# Designing an antibody Fv against a TusE/DsrC/DsvC family sulfur relay protein

The target is a TusE/DsrC/DsvC family sulfur relay protein from Desulfobulbaceae.

Target sequence: MATIEHNGKSYNVDEDGFLTKGMEEWDQGWVEYVKSVEGISELTDEHNKVINTLQDYYKKNGIAPMVRILSKTTGFPLKRIYELFPSGPGKGACKMAGLPKPTGCV

Starting Fv, numbered sequentially along each chain: VH: QVQLQQSGAELVKPGASVKLSCKASGYIFTVFDMHWVKQRPGQGLEWIGEIYPGDGDTNYNQIFEGKATLTVDKSSTTAYLQLSSLTSEDSAVYYCARESEMTLVFAYWGQGTSVTVSS VL: DIVMTQSPSSLTVTAGEKVTMTCKSSQSFSLSKKFGNAVTWYQQIPGQPPKLLIYWTSKRYSGVPDRFTGSGSGTDFTLTISSVQAEDLAVYYCQNYMDDPITFGVGTKLELK

Co-folded model of the target and the binder:
């Protein structure tokens, strides 16, 4: 367990860098922190659509979606989702969205 | 524990239909795609299709359109595969399989159901 | 459809030998520069359902022994077993999971003398 400081705010993270309290701690500052760590130059409408889709799905279902469901729901090909998030939909997009670390792939 | 329990072996006549079941437990049934895979004796694996139990949306391999019908019963957390107009080519083991979270792999498989089509 | 072509169809080897089997896709596909190719390998022991072995071309699933190594790029993928054990007697399938329909190779059967 560790603490991340970004723009005057502290975030509590696990050993993989995910928010320990998930979306309860999530804000735009967290998004900007993860953007910088991921090396994403600019968050586009496509990035935001993936993030919003992940958050809405998690709020409804209590887990992250399968990647085929994420692709279907966003309307983006799987390849595009992996291009948008350098660390992938799990360690990249789910982290940025304030979701817990996905099971099954890590 | 994720478990996929499939129905027992079927011996059926040509021209009939059969409906195979896959009872899911250990996870939220409505939020994961369920897949079906065919394996003929001594042959490889063929993907039949997938169903999203949340809305019942299906996606079939075109070679199984008209042959296979995928459905679910949310209340019993059971997925079904119906095979119509059976021929000897439909004699196979049929598996249900579930995808893993955030990746496209079949980490969970049922034990398989053997279907034998004979006169 | 992406056709996954596996070769050879069977291998007969002595325990402890290194074996390599191949899987070729009919089209080049890659998820991203970082993740590369997205080929999955399954092991099927006779009388059992397939078991996940390798994903993302080269990543071992939990509990898979180190002797199993996946590699490849473009359209050419390999599964290598560095020292074959008796328990490795199985059919090995590669899988495309990026496109519709999901497709499998016809399998490579591994036998011991």
């Amino acid at each position: 367990m560790a603490t991340i400081e970004h723009n005057g705010k502290s975030y509590n993270v696990d050993e993989d860098g995910f928010l320990t309290k998930g979306m309860e701690e999530w804000d735009q500052g967290w998004v900007e922190y993860v953007k910088s760590v991921e090396g994403i130059s600019e968050l586009t409408d496509e990035h935001n659509k993936v993030i919003n889709t992940l958050q809405d799905y998690y709020k409804k279902n209590g887990i992250a979606p399968m990647v085929r469901i994420l692709s279907k729901t966003t309307g983006f090909p799987l390849k595009r989702i992996y291009e948008l998030f350098p660390s992938g939909p799990g360690k990249g997009a789910c982290k940025m969205a304030g979701l817990p670390k996905p099971t099954g792939c890590v | 524990q994720v478990q996929l329990q499939q129905s027992g072996a079927e011996l059926v006549k040509p021209g009939a239909s059969v409906k195979l079941s896959c009872k899911a437990s250990g996870y939220i049934f409505t939020v994961f795609d369920m897949h079906w895979v065919k394996q003929r004796p001594g042959q490889g694996l063929e993907w039949i299709g997938e169903i999203y139990p949340g809305d019942g949306d299906t996606n079939y391999n075109q070679i199984f359109e008209g042959k296979a019908t995928l459905t679910v019963d949310k209340s019993s957390t059971t997925a079904y595969l119906q095979l119509s107009s059976l021929t000897s080519e439909d004699s196979a083991v049929y598996y249900c399989a579930r995808e893993s979270e955030m990746t496209l792999v079949f980490a969970y498989w049922g034990q398989g159901t053997s279907v034998t089509v004979s006169s | 459809d992406i056709v996954m072509t596996q070769s050879p169809s069977s291998l007969t080897v002595t325990a402890g030998e290194k074996v390599t089997m191949t899987c070729k896709s009919s089209q080049s596909f890659s998820l991203s520069k970082k993740f590369g190719n997205a080929v999955t390998w399954y092991q099927q022991i006779p009388g059992q359902p397939p078991k996940l072995l390798i994903y993302w071309t080269s990543k071992r699933y939990s509990g898979v022994p180190d002797r199993f190594t996946g590699s490849g790029s473009g359209t050419d993928f390999t599964l290598t077993i560095s020292s074959v054990q008796a328990e490795d007697l199985a059919v090995y399938y590669c899988q495309n999971y990026m496109d519709d329909p999901i497709t499998f190779g016809v399998g490579t059967k591994l036998e011991l003398k």

Every structure and binding effect described here is computed, not measured.

## Round 1

The edits are VH aspartate 55 to glutamate (CDR-H2), with VL tyrosine 97 to phenylalanine and VL aspartate 100 to glutamate (CDR-L3). The starting Fv has no reliable pose, so the old residues have no assignable contacts.

Predicted affinity is essentially unchanged, and the starting sequence remains the working design. These conservative substitutions leave the pose unsettled.

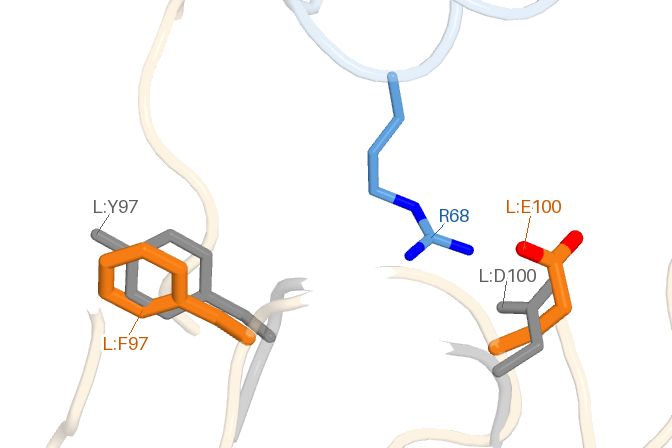
VL Asp100 to Glu and VL Tyr97 to Phe are shown with target Arg68, with old side chains in gray, new ones in orange and target residues in blue. Here and below, any dashes link polar atoms that lie close in one sampled model; the text counts only contacts that most of the models share.

## Round 2

This round changes VH methionine 102 to phenylalanine (CDR-H3) and VL lysine 34 to arginine (CDR-L1). Neither old residue has a dependable position against the target.

The variant outperforms the start in silico and becomes the working design. A pose emerges in which VH Phe102 packs against target Val67, Pro89 and Pro102, while VL Arg34 hydrogen-bonds to target Ser87. A flat ring plausibly suits that nonpolar patch, but the two contributions cannot be separated.

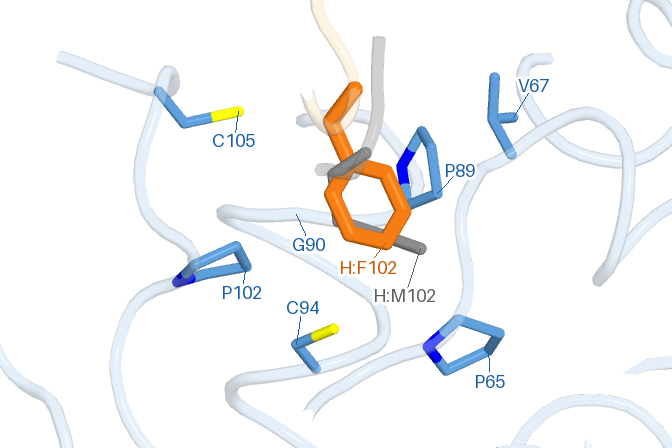
VH Met102 to Phe is shown with target residues including Val67, Pro89 and Pro102.

## Round 3

The same positions change again: VH phenylalanine 102 to isoleucine and VL arginine 34 to tryptophan. The old residues touch the target's valine and proline patch and its Ser87, respectively.

The pair is predicted to be tolerated, without advantage, and is not kept. VH Ile102 only grazes target Gly104, whereas VL Trp34 lies against target Lys79, Tyr82 and Glu83, and VL Leu31 reaches target Leu78 and Lys79. New VL packing may offset what VH loses.

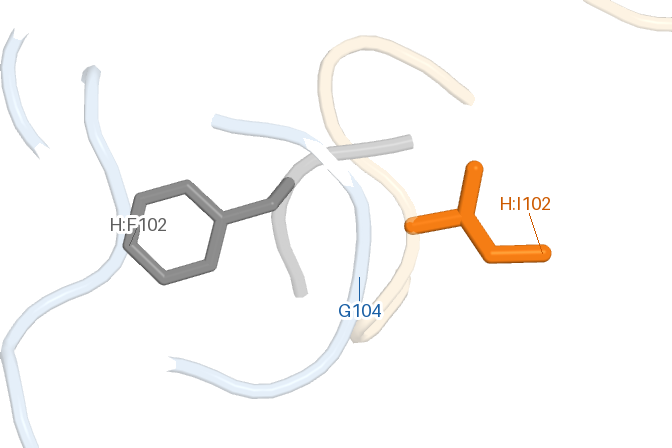
VH Phe102 to Ile is shown with target Gly104, with the old binder overlaid on the new pose.

## Round 4

The single edit is VH glutamate 101 to glutamine, in CDR-H3. The glutamate packs against target Met66 and Thr103 and hydrogen-bonds to that threonine's side chain and backbone.

Predicted affinity rises sharply, and this becomes the working design. VH Gln101 hydrogen-bonds to the backbone of target Ala64, and its own backbone pairs with that of target Val67. The interface rearranges: VH Ile28 reaches target Ile63, and VH Glu99 forms a salt bridge with target Arg68 as VL Asp100 loses one. VL Arg34 releases target Ser87.

Glutamine resembles glutamate in shape but is neutral and can donate hydrogen bonds. It probably lets the loop settle against the target backbone without the cost of burying a charge.

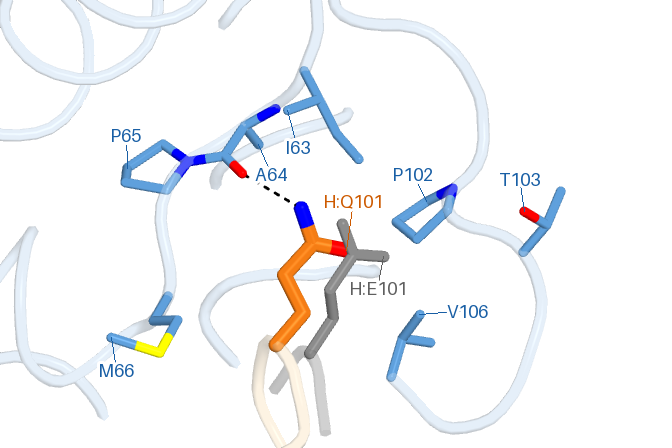
VH Glu101 to Gln is shown with target residues including Ala64, Met66 and Thr103.

## Round 5

In CDR-H1, the edit is VH valine 31 to phenylalanine. The valine rests on target Ile63.

The variant is expected to be a weaker binder and is set aside. The ring touches target Asn61 as well as Ile63, but VH Ile28 leaves that isoleucine and VH Leu104 shifts from target Arg68 to Tyr82. In this setting, the added bulk may disturb neighboring packing.

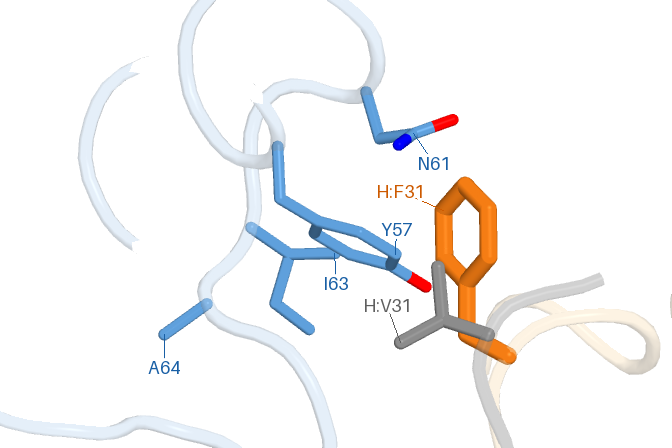
VH Val31 to Phe is shown with target Tyr57, Asn61, Ile63 and Ala64.

## Round 6

In CDR-L1, the edit is VL leucine 31 to aspartate. The leucine packs against target Tyr82.

This edit is predicted to be damaging, so the leucine stays. VL Asp31 forms a salt bridge with target Lys79, but the packing of VL 31 and 32 on target Tyr82 disappears, as does the bridge from VH Glu99 to target Arg68. An ion pair that must compete with water is probably a poor exchange for covering an aromatic ring.

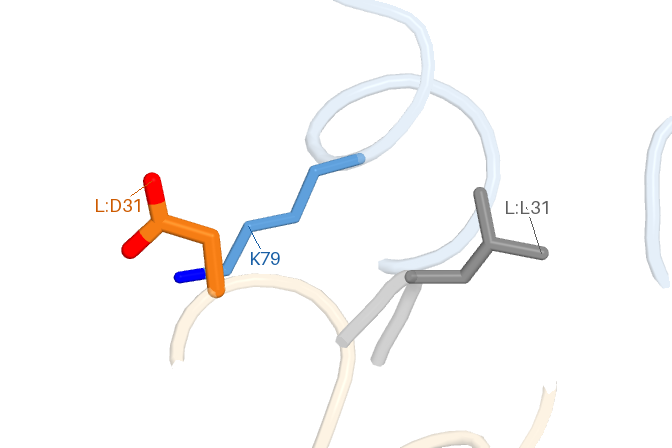
VL Leu31 to Asp is shown with target Lys79, with the old binder overlaid on the new pose.

## Round 7

Next comes VL serine 32 to asparagine, at another CDR-L1 position touching target Tyr82.

Predicted affinity holds about level, and the edit is not adopted. VL Asn32 keeps that packing and hydrogen-bonds to the backbone of target Tyr82 and Pro86. VL Ser30 and Arg34 also gain hydrogen bonds, while VL Arg34 and Phe35 lose their packing on target Pro86. Gains and losses may cancel.

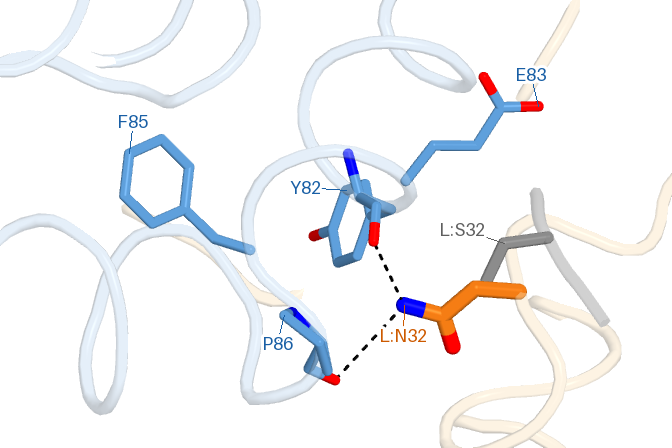
VL Ser32 to Asn is shown with target Tyr82, Glu83, Phe85 and Pro86.

## Round 8

This round combines VH valine 31 to phenylalanine with VL serine 32 to asparagine. The old residues touch target Ile63 and Tyr82, respectively.

The combination underperforms in silico and is dropped. Each new residue repeats its earlier contacts, and VH Ile28 again loses target Ile63. Since the asparagine alone is neutral, the phenylalanine is the likely liability.

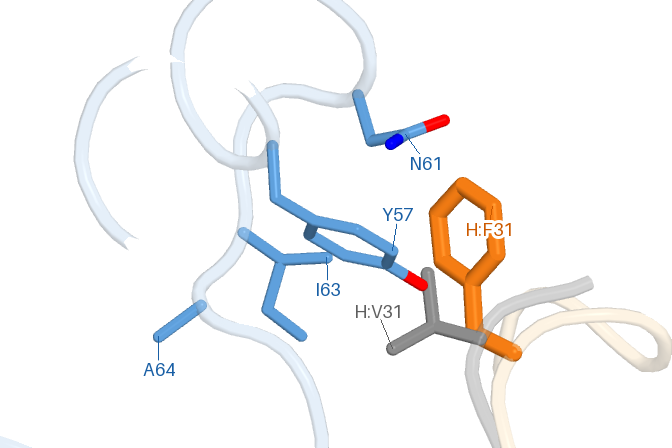
VH Val31 to Phe is shown with target Tyr57, Asn61, Ile63 and Ala64.

## Round 9

The edits are VH valine 31 to phenylalanine, VH aspartate 33 to leucine and VL tyrosine 97 to methionine. The valine touches target Ile63, and the aspartate packs on target Met66 and forms a salt bridge with target Arg68. The tyrosine packs on and hydrogen-bonds to that same arginine.

This variant is predicted to bind more tightly, and all three edits enter the working design. VH Phe31 again touches target Asn61 and Ile63, VH Leu33 packs on target Met66 and Arg68, and VL Met97 makes a backbone hydrogen bond to the arginine. VH Glu50 loses its bridge to Arg68, while VH Ser100 and Gln101 reach target Val106.

Leucine may suit the methionine and the arginine's nonpolar stem better than another acid does. Because VH Phe31 alone is unfavorable, the gain presumably depends on one or both companion edits.

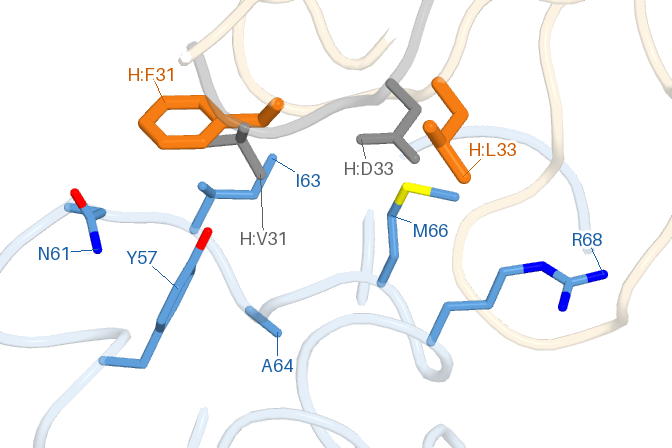
VH Val31 to Phe and VH Asp33 to Leu are shown with target residues including Asn61, Ile63, Met66 and Arg68.

## Round 10

Here VL serine 32 to asparagine accompanies VL methionine 98 to leucine (CDR-L3). The serine now touches target Tyr82 and Glu83, and the methionine only brushes target Leu78 and Lys79.

Predicted affinity rises, and both edits are carried forward. VL Asn32 again bonds to the backbone of target Tyr82 and Pro86, VL Leu98 packs against target Leu78, and VH Leu33 reaches target Ile69. The less flexible leucine may fit the helix surface better, but it is not tested alone, and the asparagine may behave differently in this background.

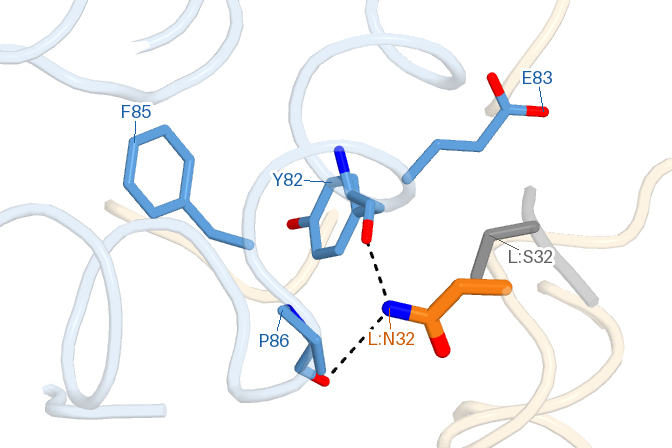
VL Ser32 to Asn is shown with target Tyr82, Glu83, Phe85 and Pro86.

## Round 11

The edits are VH threonine 103 to isoleucine, VL phenylalanine 35 to isoleucine and VL isoleucine 102 to leucine. The threonine touches target Val106, the phenylalanine touches target Tyr82 and Ser87, and VL Ile102 has no persistent contact.

The variant performs comparably in silico, and the working design stands. VH Ile103 keeps the valine contact, VL Ile35 keeps only the tyrosine, and VL Leu102 skims target Arg68. VL Arg34 gains a salt bridge with target Glu38, perhaps offsetting lost packing, such as that of VL Trp56 on target Tyr82.

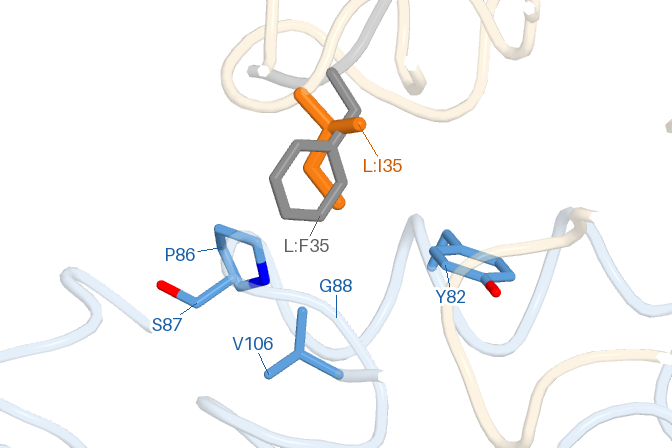
VL Phe35 to Ile is shown with target residues including Tyr82 and Ser87.

## Round 12

This round changes VH isoleucine 28 to proline and VH serine 100 to proline. The isoleucine now has no lasting target contact, and the serine only grazes target Met66.

Both together are predicted to be tolerated, but bring no gain and are not retained. VH Pro28 brushes target Ile63, and VH Pro100 packs on target Val106 as VH Thr103 leaves it. One contact seems simply to replace another.

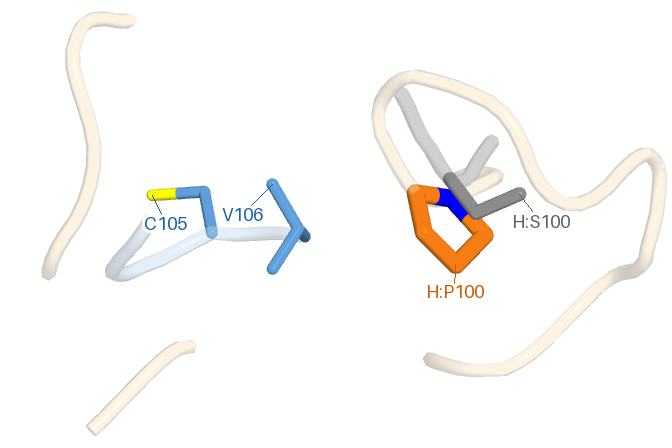
VH Ser100 to Pro is shown with target Cys105 and Val106.

## Round 13

VH threonine 103 to isoleucine is now made alone. The threonine packs against target Val106.

Predicted affinity barely moves, so threonine stays. Isoleucine touches the same valine, VH Gln101 regains a backbone bond to it, and VH Leu33 loses target Ile69. Either branched side chain appears sufficient here.

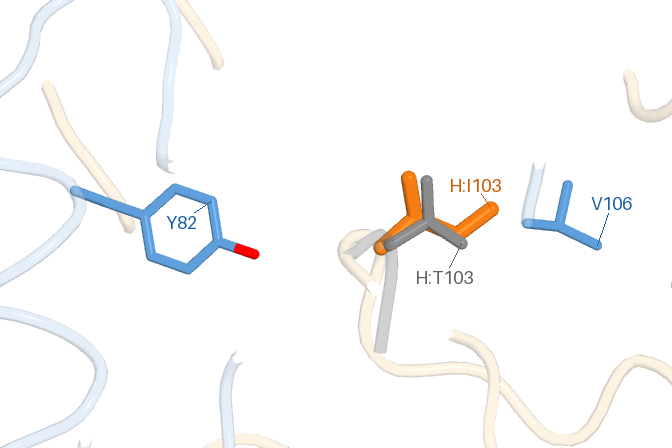
VH Thr103 to Ile is shown with target Tyr82 and Val106.

## Round 14

The edit is VL phenylalanine 35 to tyrosine, in CDR-L1. The phenylalanine lies against target Tyr82 and Ser87.

The variant is expected to bind about as well and is not adopted. VL Tyr35 hydrogen-bonds to the backbone of target Ser87 but no longer packs on target Tyr82, which may be an even trade. A new salt bridge between VH Asp55 and target Lys72 brings no evident net benefit.

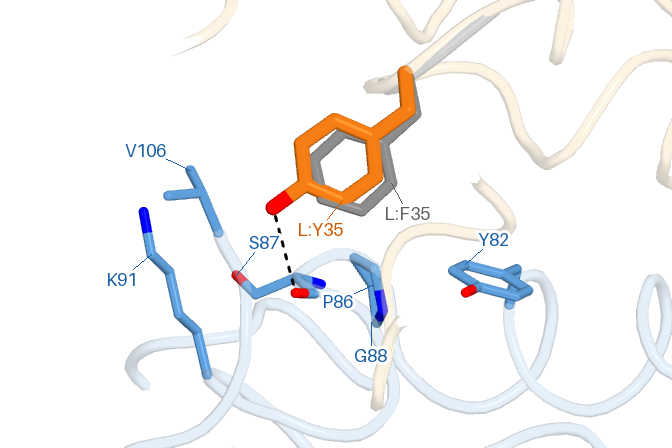
VL Phe35 to Tyr is shown with target residues including Tyr82 and Ser87.

## Round 15

The edits are VL serine 30 to leucine and VL arginine 34 to lysine. The serine makes a backbone hydrogen bond to target Lys79, and the arginine hydrogen-bonds to target Ser87.

Predicted affinity is similar, and the working design is unchanged. Both bonds survive, probably because the first needs no particular side chain and lysine can donate the second.

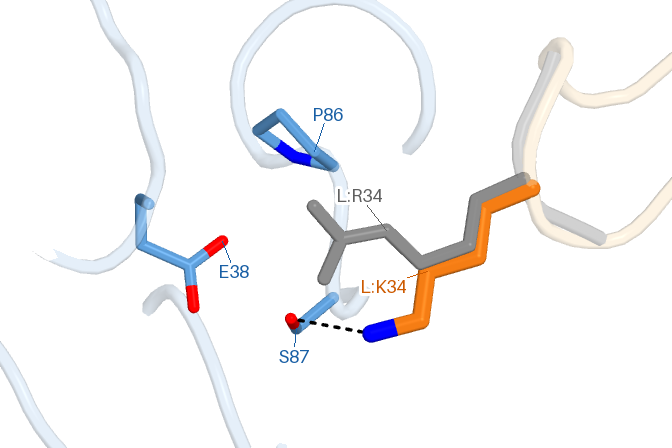
VL Arg34 to Lys is shown with target Glu38, Pro86 and Ser87.

## Round 16

The edit is VL arginine 34 to proline, at the position that hydrogen-bonds to target Ser87.

The variant is predicted to bind more weakly and is discarded. VL Pro34 only grazes target Pro86, VL Asn32 loses its bond to that residue's backbone, and VL Leu98 leaves target Leu78. Since variants with lysine or tryptophan here are tolerated, proline's constrained backbone is a likelier cause than the missing charge.

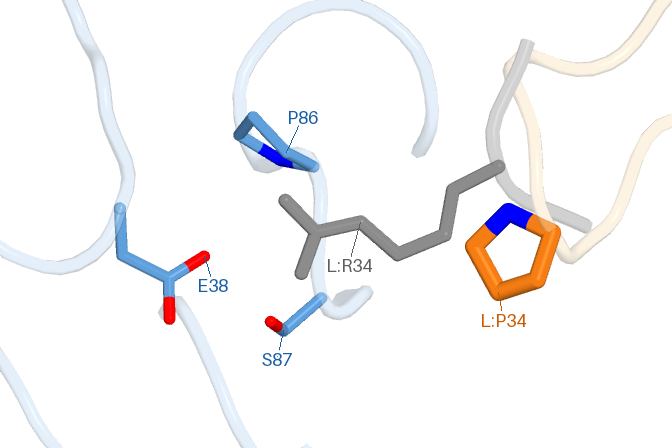
VL Arg34 to Pro is shown with target Glu38, Pro86 and Ser87.

## The final design

The best design overall comes from round 10. It carries VH Phe31, Leu33, Gln101 and Phe102, with VL Asn32, Arg34, Met97 and Leu98. It far outperforms the start in silico and has a confidently predicted interface.

Final sequence: VH: QVQLQQSGAELVKPGASVKLSCKASGYIFTFFLMHWVKQRPGQGLEWIGEIYPGDGDTNYNQIFEGKATLTVDKSSTTAYLQLSSLTSEDSAVYYCARESQFTLVFAYWGQGTSVTVSS VL: DIVMTQSPSSLTVTAGEKVTMTCKSSQSFSLNKRFGNAVTWYQQIPGQPPKLLIYWTSKRYSGVPDRFTGSGSGTDFTLTISSVQAEDLAVYYCQNMLDDPITFGVGTKLELK

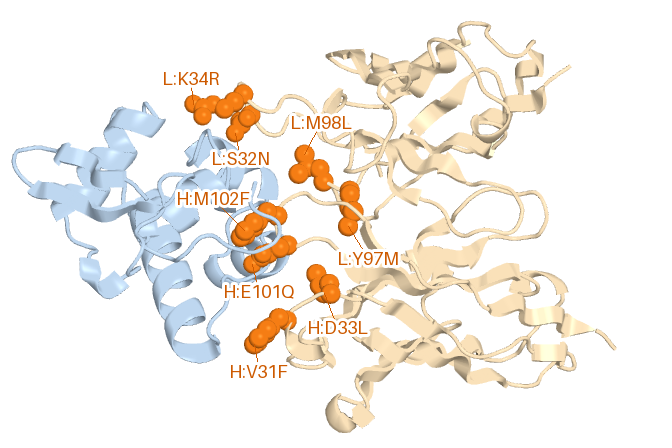
The final complex shows the target in pale blue, the binder in pale orange and side chains that differ from the start as orange spheres.

## What the target wants

The predictions most clearly favor a neutral amide over an acid at VH 101, beside the backbone of target Ala64 and Val67. Nonpolar residues surround it. VH Phe102 meets target Pro89, Gly90, Cys94, Pro102 and Cys105, although its ring is not shown to be essential. VH Leu104 touches target Val67 and Leu78, and VH Phe32 and Leu33 cover target Met66. Target Arg68 pairs with VH Glu99, and the favored design otherwise offers it packing and a backbone bond instead of more acids.

On the VL side, the predictions favor hydrophobic cover for target Tyr82 and Leu78, supplied by Leu31 and Leu98, with Asn32 bonding to the target backbone. VH 103, VL 30 and VL 35 allow some variation.

The models disfavor aspartate at VL 31, proline at VL 34, and phenylalanine at VH 31 without its companion edits. An extra salt bridge or hydrogen bond offers little predicted benefit when it costs existing packing.